Q: How can a minibinder hold on to a site that mixes charged and polar side chains, an aromatic ring and exposed loop backbone? The target is antigen TpF1 from Treponema.

Target sequence: MNMCTDGKKYHSTATSAAVGASAPGVPDARAIAAICEQLRQHVADLGVLYIKLHNYHWHIYGIEFKQVHELLEEYYVSVTEAFDTIAERLLQLGAQAPASMAEYLALSGIAEETEKEITIVSALARVKRDFEYLSTRFSQTQVLAAESGDAVTDGIITDILRTLGKAIWMLGATLKA

Starting binder: DSESLAKELARLVAKNVDKLLPDERENVLRRYARIQALIKEKGLDDPDVVVIMKALLRSIESEAEILAQ

Modelled complex:
């Protein structure tokens, strides 16, 4: 979805989003830098979550093991696709992507899972909580991208939010008992 | 600007840490302790320190927003 409808600067006020410093047809470097800061944290969140979903994929137990084992695989496949897409968007914007576990642990708001034996209900509740956190953070980045005229980042985030929204809804239905 | 960021971060940690779920709290405190160590090592204005402070601030704000729901 492309949100930009013209090639002009969207706002001219110096105290609001665009800082008014950008000339028509010149990307606003401050806005791009702010987007990149958000995307770096998103890469870190997805990196931590990828390992966390594998922890659950391996170590959950309960009567619905097989179906939840398979669901968690679907989730970490989606997470790694988003991870790569966002990292490559950083490169497209002229930035670098964080690419070490140390950077991920420093940046990520998603807590690692350290339990190696966890019930299905507990694991799914923690996954839903992490997806809700991601949804909130991605929504904030989407607002910034839209305000900056970064239609490509806006579109990438829309796709990820759609996937997260479906997962959160399904997890909520699953956990309602 | 870095000094203001650090003061705001300290305020938000103090305000919110007891409201977070236990694993979220541990993650916030670990990251905050790491930031304090990096400030000693590299200084408050180091770009890497500033980035990590901003990331933690955003995390706490988002976690607090979710819990308020």
């Amino acid at each position: 979805m492309n949100m930009c409808t013209d090639g002009k600067k969207y706002h001219s006020t110096a105290t609001s989003a665009a800082v008014g410093a950008s000339a028509p047809g010149v990307p606003d470097a401050r806005a791009i830098a702010a987007i990149c800061e958000q995307l770096r944290q998103h890469v870190a969140d997805l990196g931590v979550l990828y390992i966390k979903l594998h922890n659950y994929h391996w170590h959950i137990y309960g009567i619905e093991f097989k179906q939840v084992h398979e669901l968690l695989e679907e989730y970490y496949v989606s997470v790694t696709e988003a991870f790569d897409t966002i990292a490559e968007r950083l490169l497209q914007l002229g930035a670098q992507a964080p690419a070490s576990m140390a950077e991920y642990l420093a940046l990520s708001g998603i807590a690692e899972e350290t339990e190696k034996e966890i019930t299905i209900v507990s694991a799914l509740a923690r996954v839903k909580r992490d997806f809700e956190y991601l949804s909130t953070r991605f929504s904030q980045t989407q607002v910034l991208a839209a305000e900056s005229g970064d239609a490509v980042t806006d579109g990438i985030i829309t796709d990820i939010l759609r996937t997260l929204g479906k997962a959160i809804w399904m997890l909520g239905a699953t956990l309602k008992a | 600007d870095s000094e203001s960021l650090a003061k705001e971060l300290a305020r938000l940690v103090a305000k919110n840490v007891d409201k977070l779920l236990p694993d979220e709290r541990e993650n916030v405190l670990r990251r905050y302790a790491r930031i304090q160590a990096l400030i000693k090592e590299k200084g408050l204005d180091d770009p890497d320190v500033v980035v990590i402070m901003k990331a933690l601030l955003r995390s706490i704000e988002s976690e607090a927003e979710i819990l308020a729901q």

A: The binder sets its second helix against the target's loop and its third along the neighbouring helices. Every structure here is a model of the complex, so the binding outcomes are predictions, not measurements.

Q: What does the binder mutant N27→D + A55→K + S62→L do?

A: Predicted binding is much weaker. Originally, N27 hydrogen-bonds to the target's S108 backbone, A55 rests against target Q41 and L107, and S62 bonds to target Q140. Lysine may crowd its neighbours, but the mutant has no reliable placement to confirm that.

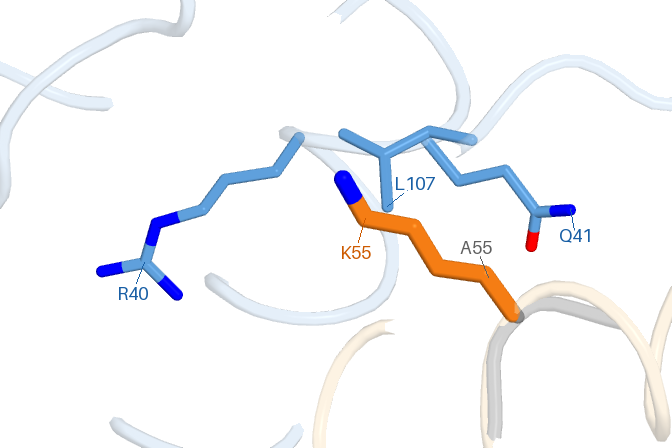
A55→K overlaid on the earlier pose near target R40, Q41 and L107, with the old side chain gray, the new orange and the target blue. Throughout, dashed lines are the polar contacts of just the one model drawn; the discussion ignores those that don't recur across predictions.

Q: And R58→Y + S62→Q + I66→Y, also from the start?

A: The modelled interface deteriorates sharply. The original residues lie along target Q38, Q41, Y133, R137 and Q140. The replacements might fit that surface poorly, though the mutant's position is too uncertain to tell.

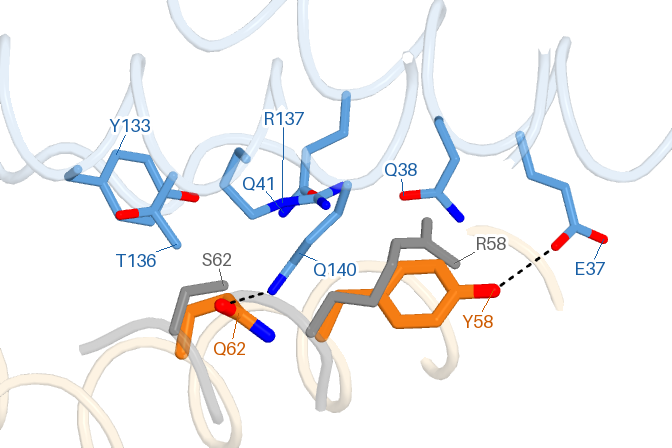
R58→Y + S62→Q beside target Q38, Q41, Y133, R137 and Q140.

Q: What about D48→E + R58→N?

A: The predicted effect is positive, making this the best design so far. Binder R58 sits close to target R137, another positive charge. Asparagine removes that likely repulsion, keeps the hydrogen bond to target Q41 and adds one to Q38. Position 48 makes no lasting contact either way, so N58 is the likelier cause, though it is not isolated.

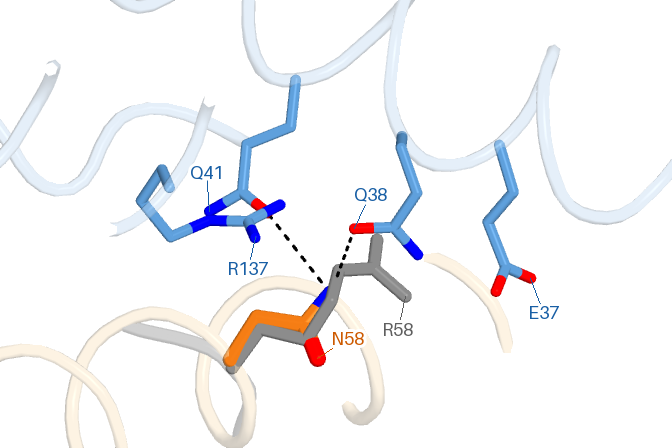
R58→N among target E37, Q38, Q41 and R137.

Q: Building on that, how does R31→Q + I66→V fare?

A: Binding is predicted to be far weaker. Binder R31 hydrogen-bonds to the backbone of target L107 and S108, while I66 leans on target Y133. Glutamine may not reproduce the hold on the loop, but no trustworthy pose emerges.

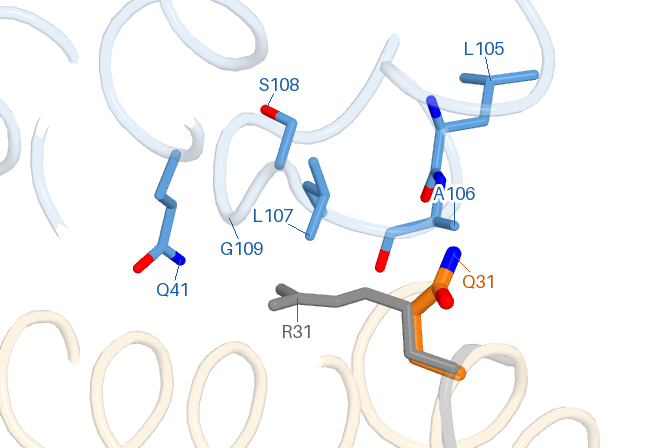
R31→Q overlaid on the earlier pose, with target Q41 and L105 through G109.

Q: What happens with R34→H + V51→I + A55→R?

A: The predicted effect is strongly negative. Binder R34 and V51 only graze the target, whereas A55 sits against target L107 and bonds through its backbone to Q41. A long side chain at 55 is again suspect, although this mutant cannot be placed with confidence.

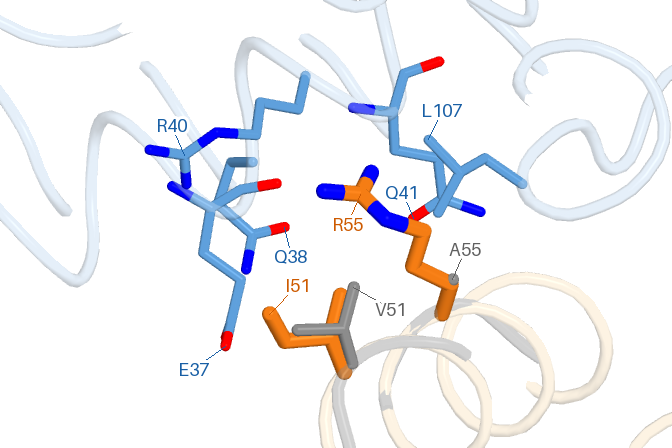
A55→R + V51→I overlaid on the earlier pose near target E37, R40, Q41 and L107.

Q: And K54→R + E63→Q?

A: The modelled interface improves greatly, and both mutations are kept. Position 54 retains its salt bridge to target E37, and 63 still lies against target Y133, while binder A55 and S59 lose hydrogen bonds to target Q41. These contacts do not explain the gain. Perhaps arginine pairs better with the carboxylate, or a neutral amide is easier to bury beside the ring.

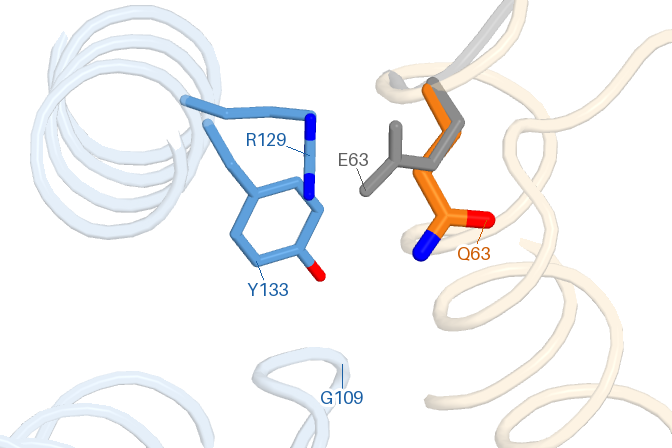
E63→Q beside target G109, R129 and Y133.

Q: How about N27→H + R30→Y + N58→Y?

A: Predicted binding is weaker than for the best design so far. H27 preserves the bond to the target's S108 backbone, and Y58 bonds to target E37 and Q38 instead of Q38 and Q41. Y30 loses arginine's bond to the target's L105 backbone, a plausible cost that the new contacts may not repay.

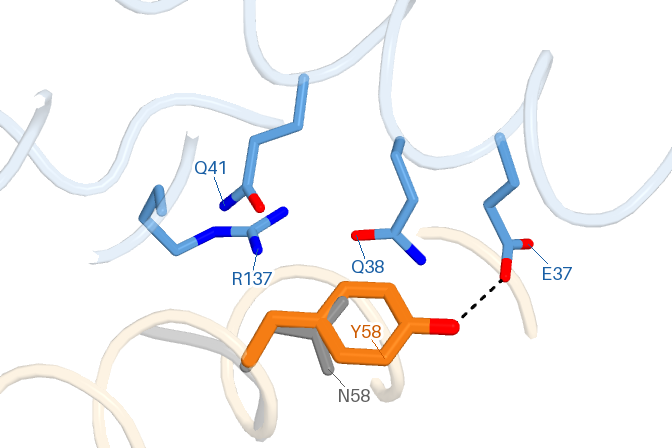
N58→Y with target E37, Q38, Q41 and R137.

Q: What does I52→R + S62→A + I66→V bring?

A: Stronger predicted binding, so all three carry forward. A62 gives up serine's bond to target Q140 but nestles against T136 as well as Y133 and R137. V66 stays on target E132 and Y133, R52 only brushes target A106, and binder E65 now meets target T136. Smaller side chains may let the helix settle better. Valine's presence here also casts suspicion on R31→Q in the earlier pair.

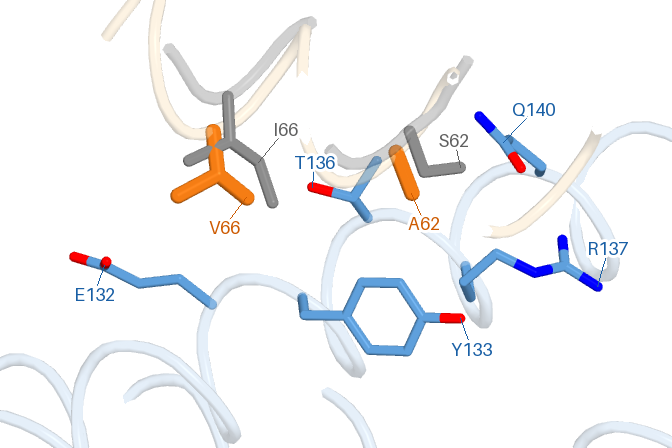
S62→A + I66→V facing target E132, Y133, T136, R137 and Q140.

Q: And N27→D + R52→I + Q63→T?

A: The effect is negative in the model. D27 loses the bond to the target's S108 backbone, and T63 loses the one Q63 now makes to target G109, along with most contact with Y133. Aspartate lacks asparagine's hydrogen-bond donor and threonine lacks glutamine's reach, which could explain both losses. Position 52 remains marginal.

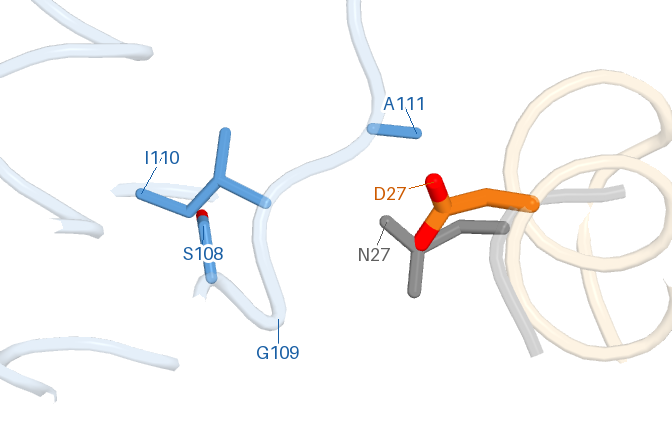
N27→D alongside target S108 through A111.

Q: What comes of R31→E + A55→P?

A: The modelled interface deteriorates badly. Binder R31 bonds to the backbone of target A106, L107 and S108, but glutamate, unable to donate to carbonyls, finds no stable contact. The binder shifts, P55 lands on target G109, I110 and A111, and binder N27 loses its loop bond. Proline may also distort the helix, so either mutation could be responsible.

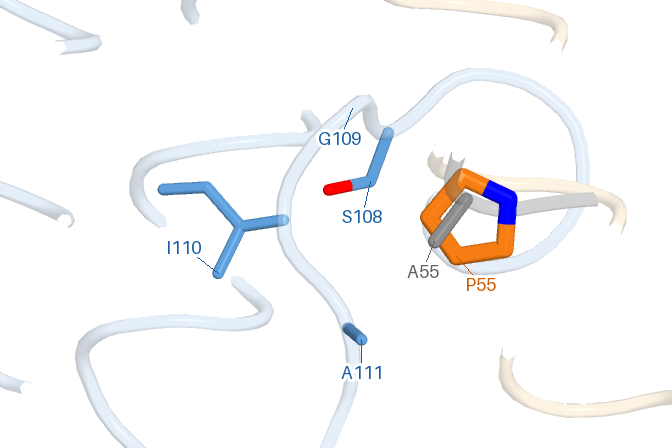
A55→P near target S108 through A111, with the old binder overlaid on the new pose.

Q: How does A55→H + N58→D + L67→F compare?

A: Predicted binding is much weaker. H55 gains bonds to target E37 and Q41 but leaves L107, D58 loses its bond to target Q41, and F67 scarcely reaches target R129, where leucine rests. Extra bulk at 55 may disturb the fit despite the added hydrogen bonds.

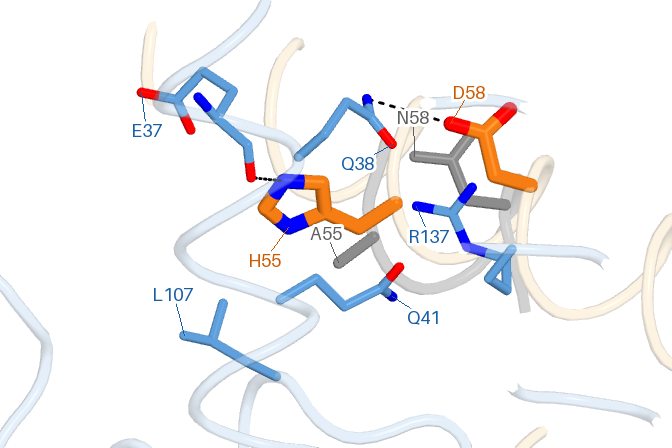
A55→H + N58→D among target E37, Q38, Q41, L107 and R137.

Q: And R31→H + L67→A?

A: Predicted binding is about the same, and the mutant is not adopted. H31 still bonds to the target's S108 backbone and touches A106, while binder N27 moves its bond to target G109. Histidine thus seems able to stand in for arginine. A67 largely lets go of target R129, suggesting that contact is dispensable here.

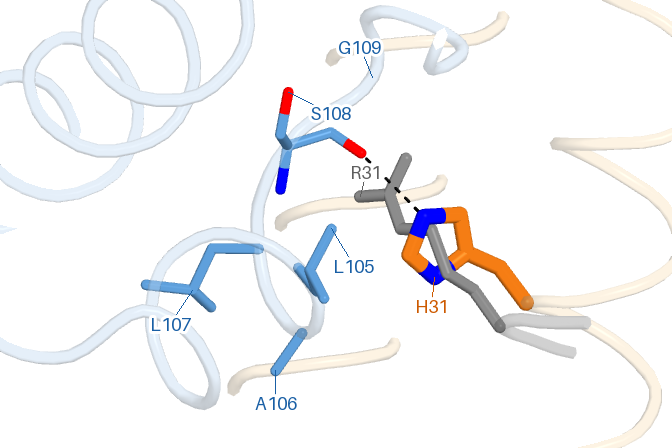
R31→H alongside target L105 through G109.

Q: What about N58→Q + A62→V?

A: The modelled interface is essentially no better or worse, so neither is kept. The longer amide still bonds to target Q38 and Q41, and valine covers the same target residues as alanine. Similar chemistry probably accounts for the similar result.

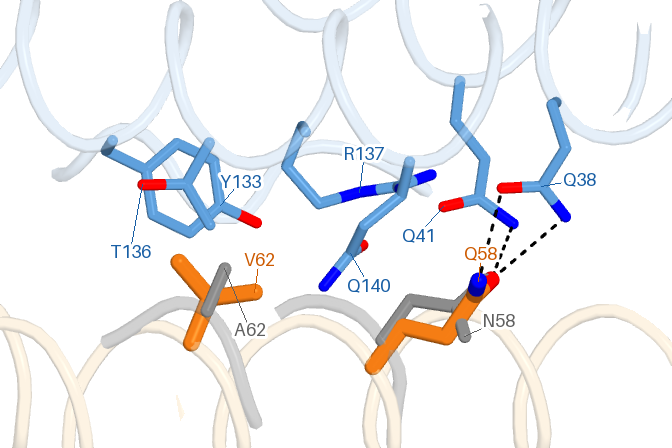
A62→V + N58→Q with target Q38, Q41, Y133, T136 and R137.

Q: What is the effect of E65→H + Q69→S?

A: It is predicted to be roughly neutral, and the best design so far stands. Histidine meets target T136 as glutamate does, and binder position 69 loses only a glancing contact with it. This end of the binder appears tolerant.

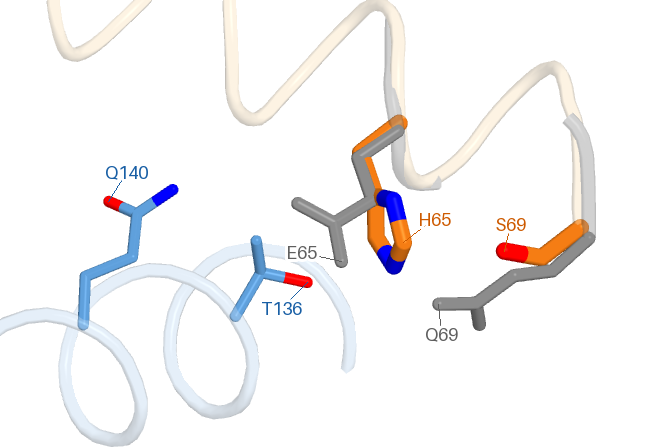
E65→H + Q69→S near target T136 and Q140.

Q: And R30→E + R54→K?

A: Predicted binding is weaker. E30 loses the bond to the target's L105 backbone, as Y30 does, while K54 keeps the salt bridge to target E37. The visible loss is at 30, but R54 belongs to an earlier favourable pair, so reversing it may matter too.

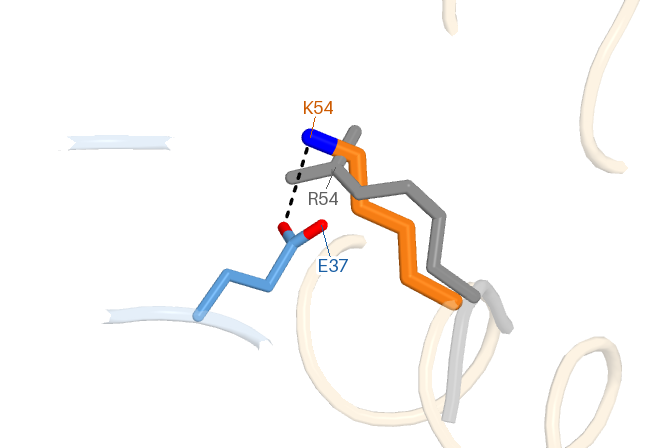
R54→K opposite target E37.

Q: Which design is best overall?

A: The one carrying D48→E + I52→R + K54→R + R58→N + S62→A + E63→Q + I66→V. Its predicted binding is far stronger than the starting binder's, and its interface is modelled with confidence.

Final binder: DSESLAKELARLVAKNVDKLLPDERENVLRRYARIQALIKEKGLDDPEVVVRMRALLNSIEAQAEVLAQ

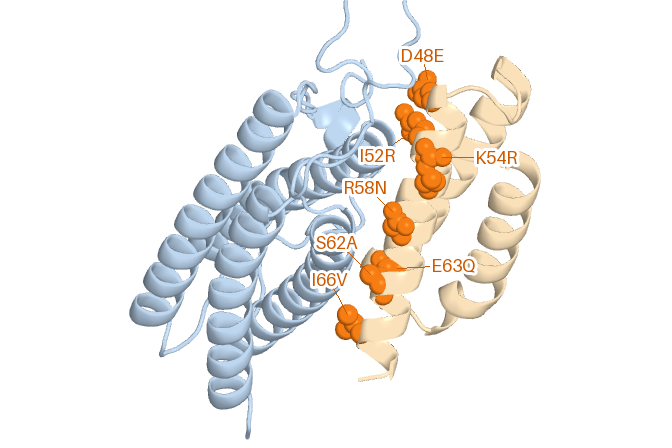
The whole final complex, with the target pale blue, the binder pale orange and side chains that differ from the start as orange spheres.

Q: So what does this target want from a binder?

A: The mutations come in groups, so preferences at single positions are inferences. On the binder's second helix, the predictions favor hydrogen-bond donors facing the target's backbone from L105 to G109: asparagine at 27, arginine at 30, and arginine or histidine at 31. Binder E24, never varied, adds a salt bridge to target R129.

On the third helix, they favor arginine at 54 opposite target E37, alanine at 55 against target Q41 and L107, and a neutral amide at 58 for target Q38 and Q41. Around target Y133, they favor alanine or valine at 62, glutamine at 63 and valine at 66, alongside the unchanged binder S59.

The predictions argue against acidic residues at 27, 30 and 31, bulky residues or proline at 55, tyrosine or a charge at 58, and longer side chains at 62.